User: The target is dynein axonemal light chain 1 from Choreotrichia.
Target sequence: MPGISLREAIRRWEAKSGISPQEATEVSLICQLPSPIEKLDNEINQFENCEKLSLSTNAILQIVPMQRLKNLKILSLARNNIKKIQNLEDVAATLEQLWLSYNLIERLDNLAPLQKLNTFYVSNNRIRSWDEVAKCSQLADLRSVLFLSNPVYSDPDKKANWPLVVKKIPHVESIDGAMVTAALRAEADALD
Starting minibinder: MNEKELEKLAKEIIKKAERIEEKFEKGEPIDEDGKELLKALEKLYEYAKEHGTKAVKEYFRKRR

Predicted structure:
Amino acid sequence: MPGISLREAIRRWEAKSGISPQEATEVSLICQLPSPIEKLDNEINQFENCEKLSLSTNAILQIVPMQRLKNLKILSLARNNIKKIQNLEDVAATLEQLWLSYNLIERLDNLAPLQKLNTFYVSNNRIRSWDEVAKCSQLADLRSVLFLSNPVYSDPDKKANWPLVVKKIPHVESIDGAMVTAALRAEADALD
Amino acid sequence: MNEKELEKLAKEIIKKAERIEEKFEKGEPIDEDGKELLKALEKLYEYAKEHGTKAVKEYFRKRR
């Protein structure tokens, strides 16, 4: 079934909300039925005042540049078909939360510019190496992560994997919805 | 599947997608919700494959 164009999804949203895309501060384009969004394009730049943009539960293949979204704080791209983290440079100055759970991501590249990112959700992806997880240590403000259901979690008990997450991202405060305790940090410090 | 069943399925899919967004705001895991959403989407796409995408698109056009 061919996907809906971003322009048409925006037209539907505008008709339903009664809000001009250029004035909106929160935009939800989730779950376009029966035809999901497959391709983003320059039409995304209509949302120039947007602070929270959700495009979750579509079939989006690639993240595209968002040159005009100068106020973007929360971007949800969860449950899509994204393989590569890319093209986030234009929103790096403001982006605080990035939700990418349920995608096809193997590599955590291109995160370094996102210095305001405090929340990063990548559960249910294809991350296989702790070297990829360690790339998140570049994000000094990062505090909350979801890593559950990635191949890198070799132990089926999620808690058994948390000490290594803490070791790779020492400043993290929440993993998979649970607070990082002093006991967990001690366990992480004991790892070789 | 009839028009009533298609309507019920569409509402289920949207509700599950919205619940996932709510859980993200709370920092909660979404593994179970994600599986349920994928199953519901699969049912919709199987229906479209069997009965033609035109019928499905017409149903949604009337409701939007």

Reply: Every structure and binding effect here is predicted, with no binder made or tested.

User: In binder helix 1, Glu21 touches target Ile30 and Trp99 and hydrogen-bonds to Ser54, Ser56 and Ser76. The binder's loop residue Ile30 meets target Tyr102. Do E21K and I30V leave binding better or worse?

Reply: Neither; predicted binding is about equal, so the parent sequence stays. The binder shifts, bringing Lys21 to target Ser28 and Val30 to Trp99. New contacts may offset the lost hydrogen bonds.

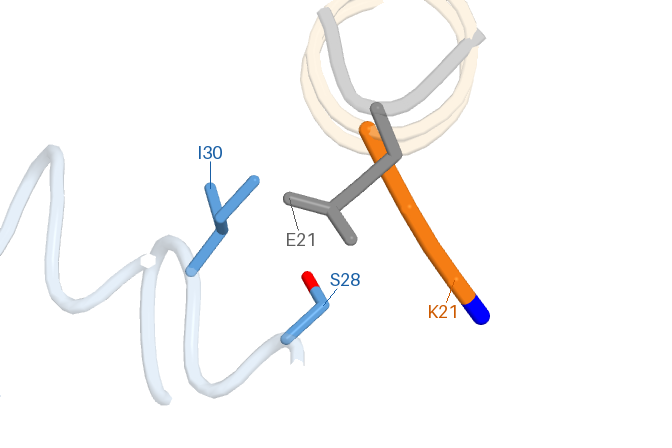
E21K near target Ser28 and Ile30, with the old binder overlaid on the new pose (old side chain gray, new orange, target blue). Dashes in these pictures mark polar contacts in a single prediction; the text goes by what most predictions agree on, which may be fewer bonds.

User: I only have budget for improvements. Does E28L qualify? Binder Glu28, in the loop, grazes target Leu146.

Reply: It doesn't; predicted binding goes down. Leucine also only skims Leu146, so the contacts don't explain the loss.

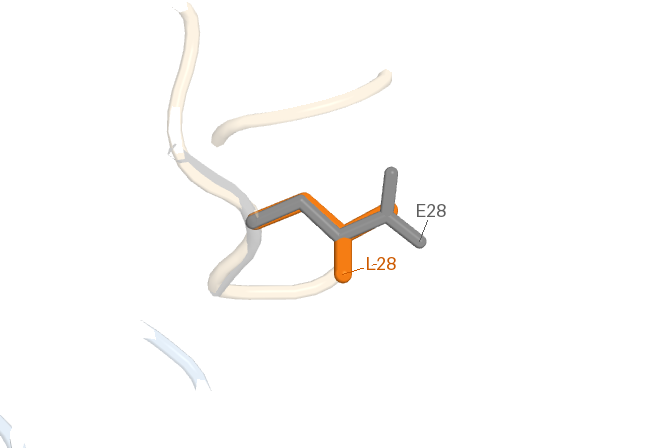
E28L, with no target residue close enough to draw.

User: Glu25 in binder helix 1 forms a salt bridge with target Lys52 and touches Trp99. Does E25R affect binding?

Reply: It seems to: modelled binding weakens sharply. Arg25 finds no lasting contact, probably because a positive side chain cannot pair with lysine.

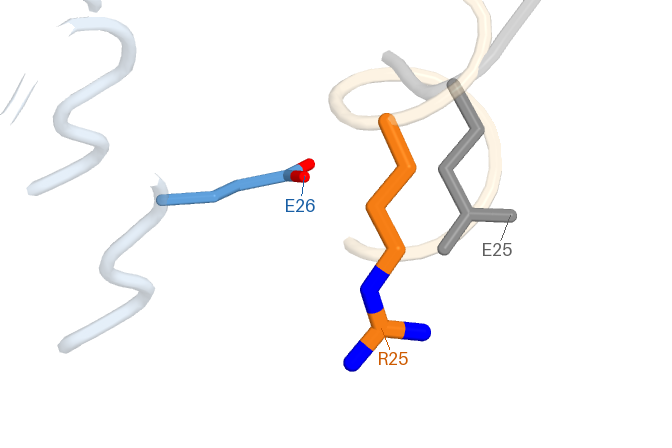
E25R near target Glu26, with the old binder overlaid on the new pose.

User: In binder helix 2, Gly34 brushes target Tyr102 and Ala48 touches Met1. Would G34Y with A48L be a step backward?

Reply: Yes, predicted binding worsens greatly. Tyr34 reaches target Arg79 and Tyr102, and Leu48 keeps Met1, but helix 1 loses contacts with target Thr57, Ser76 and Ala78. Added bulk may unseat it, though neither substitution is isolated.

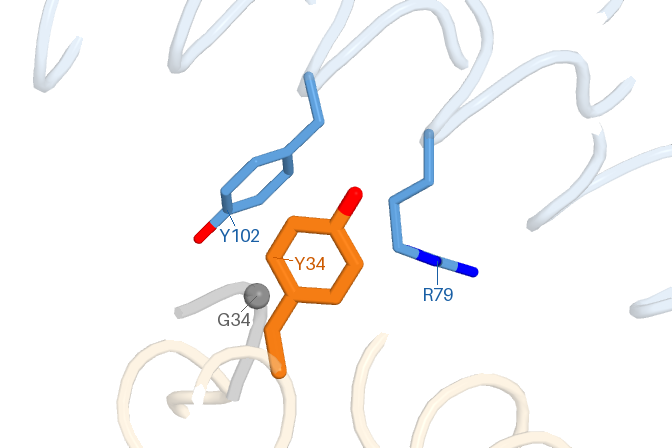
G34Y with target Arg79 and Tyr102.

User: Binder Glu18 skims target Ile30, Leu37 in helix 2 touches target Thr57 and Arg79, and Phe60 in helix 3 meets target Leu33 and Pro34. True or false: E18Q, L37V and F60M would cost binding.

Reply: True, the prediction shows a loss. Gln18 and Met60 keep the same partners, while the shorter Val37 misses Thr57, a possible cause.

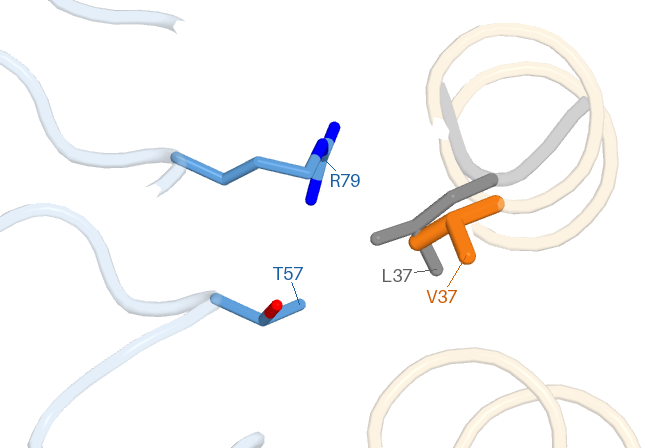
L37V with target Thr57 and Arg79.

User: Binder Ile30 rests against target Tyr102. Is I30Y better or worse than the parent sequence?

Reply: Predicted to be far worse. The binder has no reliable placement, perhaps because a large ring doesn't fit here.

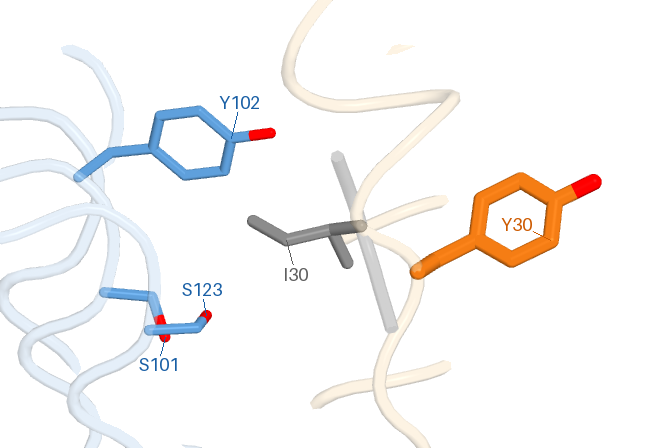
I30Y with target Ser101, Tyr102 and Ser123.

User: In binder helix 2, Lys35 makes a backbone hydrogen bond with target Tyr102, and Leu37 touches Thr57 and Arg79. Do K35E and L37F earn a place in my budget?

Reply: They don't; computed binding falls. Glu35 has no stable partner, and Phe37 keeps Thr57 but leaves Arg79. Either loss could matter.

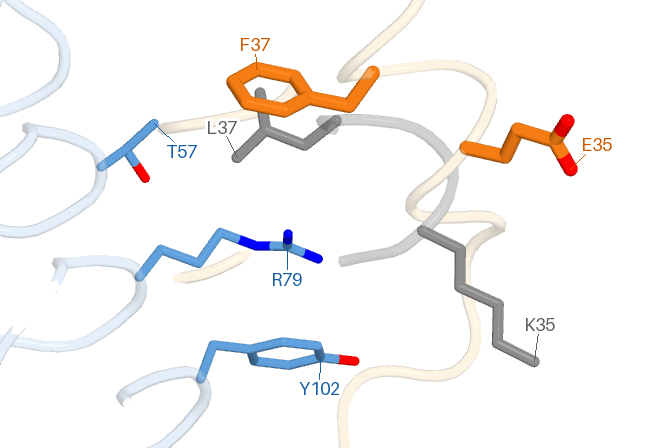
K35E and L37F with target Thr57, Arg79 and Tyr102.

User: In binder helix 1, Ala17 sits against target Cys31 and Thr57, and Glu25 pairs with Lys52. Do A17P and E25D affect binding?

Reply: They seem to: predicted binding is much weaker, and the binding geometry is uncertain. Proline can disrupt a helix and aspartate has less reach, so both are suspects.

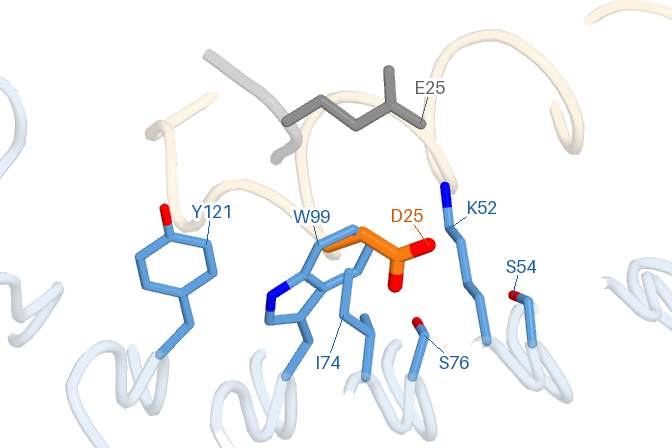
E25D, laid onto the earlier design's pose, with target Lys52, Ser54, Ile74, Ser76, Trp99 and Tyr121.

User: Phe24 in binder helix 1 touches target Ala78, Trp99, Ser101, Tyr121 and Leu146, with a backbone hydrogen bond to Tyr121. Would F24L be a setback?

Reply: No, a predicted step forward, and it joins the parent sequence. Leu24 keeps Trp99, Tyr121 and the hydrogen bond, while binder Ile30 gains target Ser101. A smaller hydrophobic side chain may let the neighboring loop settle closer.

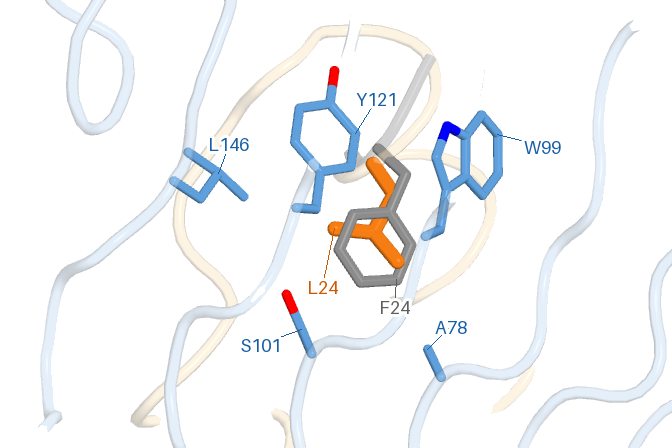
F24L with target Ala78, Trp99, Ser101, Tyr121 and Leu146.

User: Binder Ile30 now touches target Ser101 and Tyr102, and Leu38 in helix 2 meets target Arg79. True or false: I30S with L38Q would cost binding.

Reply: True, modelled binding drops. Gln38 hydrogen-bonds to Arg79, but Ser30 hardly reaches Tyr102, and binder Lys35 loses its bond to that tyrosine. The new bond may not repay the lost hydrophobic packing.

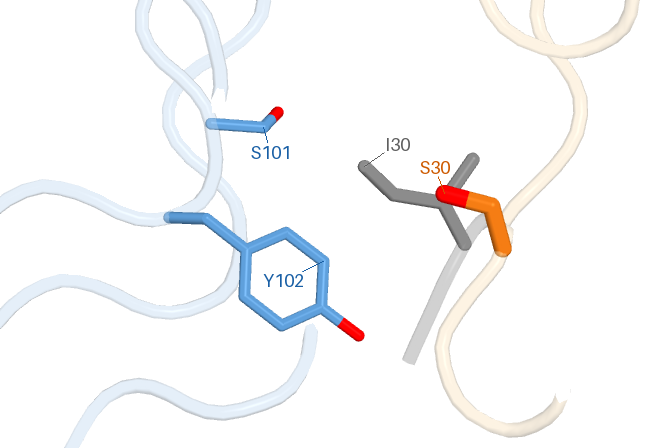
I30S with target Ser101 and Tyr102.

User: Binder Leu37 still lies against target Thr57 and Arg79. Is L37F alone better or worse?

Reply: Worse, by prediction. Phe37 trades Arg79 for target Cys31, and binder Glu21 loses target Ser76 and Trp99. Since the valine variant also fares worse, leucine's size and shape seem to fit best.

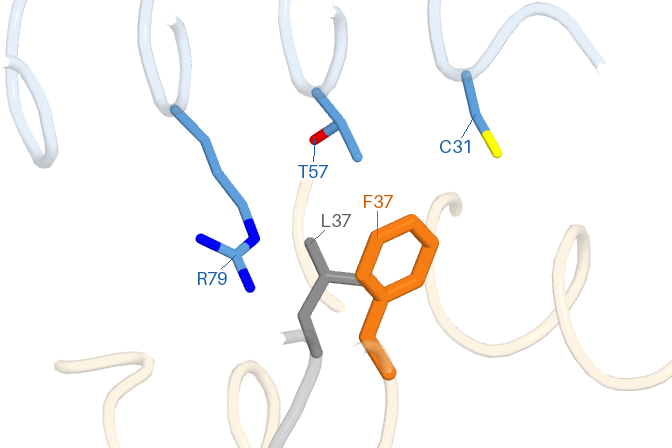
L37F with target Cys31, Thr57 and Arg79.

User: Binder Ile30 meets target Ser101 and Tyr102, while Lys57 in helix 3 grazes target Pro2, Pro34 and Ser35. Does I30V with K57F qualify for my budget?

Reply: It qualifies; predicted binding goes up, and both enter the parent sequence. Val30 keeps Tyr102 and adds a backbone hydrogen bond to it. Phe57 nestles against target Met1, Pro2 and Pro34, a nonpolar patch that plausibly suits a ring better than lysine. The credit can't be divided.

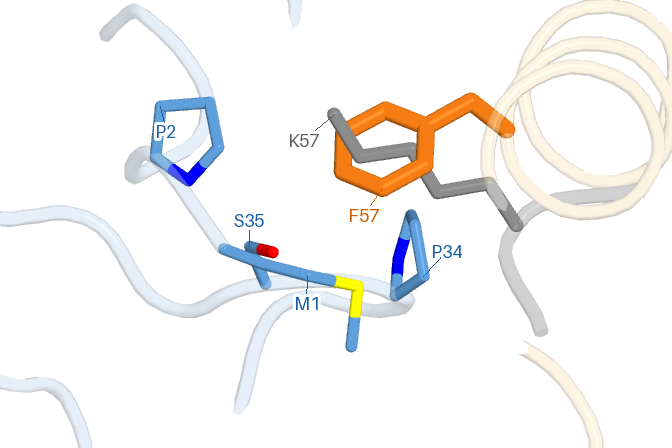
K57F with target Met1, Pro2, Pro34 and Ser35.

User: Binder Ile14 in helix 1 touches target Leu33, and Leu41 in helix 2 skims it. Pro29 in the binder's loop brushes target Tyr102. Do I14E, P29Q and L41R affect binding?

Reply: They seem to: computed binding improves, and all three are carried forward. Glu14 keeps Leu33. Gln29 hydrogen-bonds to target Asn124 and Ser149 and touches Leu148, while Arg41 bonds to the backbone of target Gln32 and Pro34. These polar contacts probably help, though no substitution is isolated.

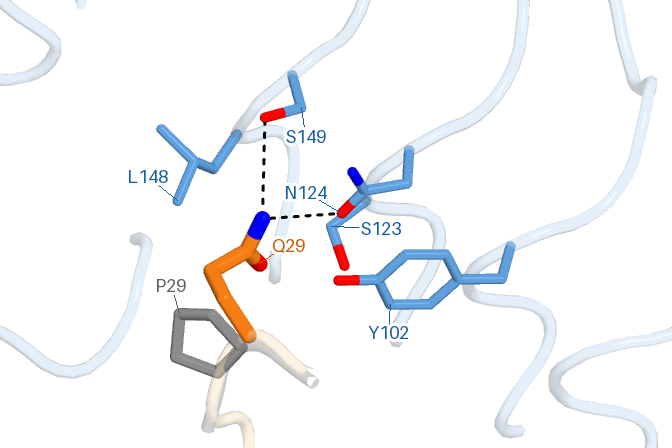
P29Q with target Tyr102, Ser123, Asn124, Leu148 and Ser149.

User: Binder Leu24 now touches target Ala78, Arg79 and Tyr102. Gln29 bonds to target Asn124 and Ser149, and Asp31 in binder helix 2 bonds to target Tyr102. Would L24R, Q29R and D31V be a step backward?

Reply: Yes, a large one in the prediction, with no trustworthy docked arrangement. Putting positive charge near target Arg79 and removing hydrogen-bonding groups could each contribute.

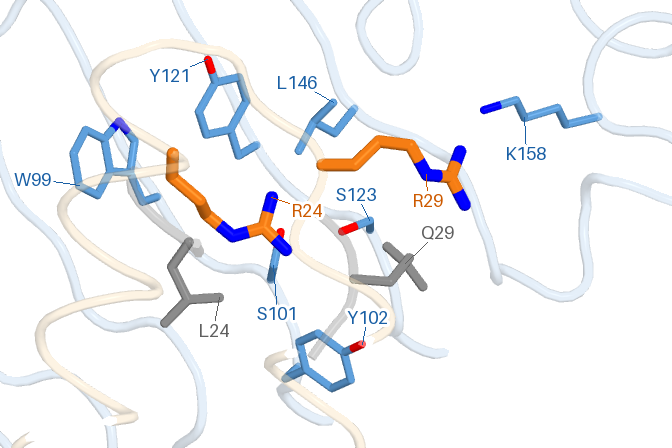
L24R and Q29R with target Trp99, Ser101, Tyr102, Tyr121, Ser123, Leu146 and Lys158.

User: Thr53 in binder helix 3 touches target Met1. True or false: T53L would cost binding.

Reply: False; predicted binding is retained without clear gain, so the parent sequence stays. Leu53 also touches Met1, suggesting that either side chain serves.

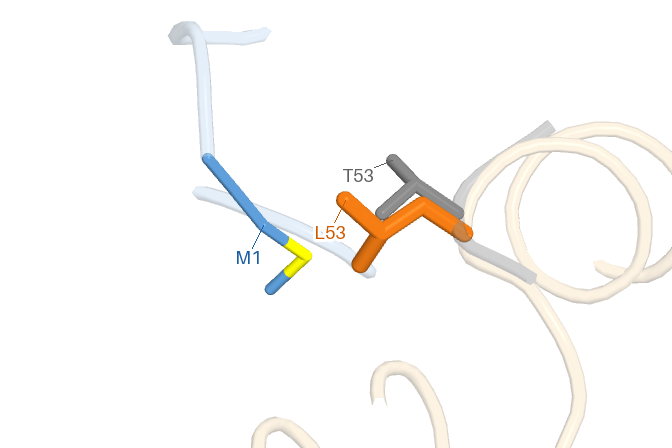
T53L with target Met1.

User: Binder Glu21 bonds to target Ser54 and Ser56, Leu24 meets target Ala78, Arg79 and Tyr102, and Glu25 pairs with target Lys52. Do E21M, L24Y and E25W leave binding better or worse?

Reply: Far worse, as modelled. Met21 merely touches Ser56, and Trp25 touches target Trp99 without a salt bridge. Tyr24 meets Ala78 and Trp99 and bonds to target Ser101, but that apparently cannot offset the polar contacts lost.

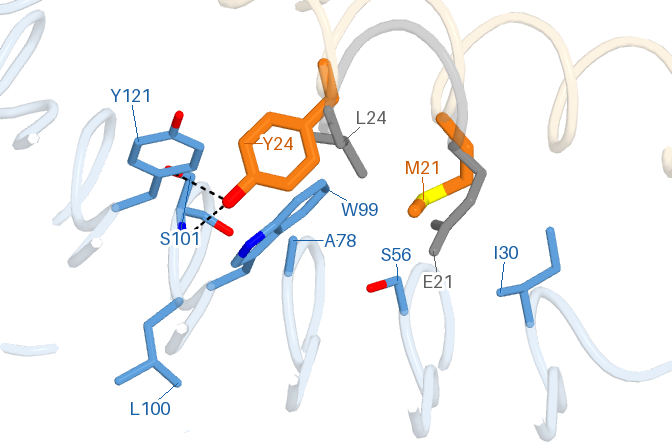
E21M and L24Y with target Ile30, Ser56, Ala78, Trp99, Leu100, Ser101 and Tyr121.

User: Which design is best overall, and what does this target want?

Reply: The best carries I14E, F24L, P29Q, I30V, L41R and K57F. It is predicted to bind far better than the start, with a confidently modelled interface.
Final sequence: MNEKELEKLAKEIEKKAERIEEKLEKGEQVDEDGKELLKAREKLYEYAKEHGTKAVFEYFRKRR

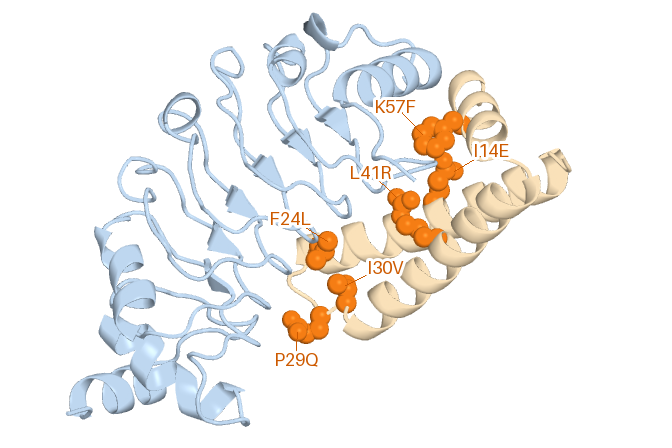
The final complex, with the target pale blue, the binder pale orange and substituted side chains as orange spheres.

In binder helix 1, the predictions favor Glu25 against target Lys52 and leucine over phenylalanine at position 24. Binder Glu21 supplies hydrogen bonds to target Ser54 and Ser56, though a lysine variant holds level in a shifted pose.

In the binder's loop, they favor a compact hydrophobic residue at position 30 beside target Tyr102, and polar Gln29 reaching Asn124 and Ser149. Further along, the preferred design has Asp31 bonding to target Tyr102, leucine at 37, Arg41 bonding to the target backbone, and aromatic Phe57 and Phe60 around target Pro34. Several of these residues arrive together, so their individual value is inferred.

The predictions argue against arginine at binder position 25, leucine at 28, tyrosine at 30 and phenylalanine at 37. Less certainly, they disfavor proline in helix 1, added bulk at 34 and 48, and trading the glutamates at 21 and 25 for hydrophobic side chains.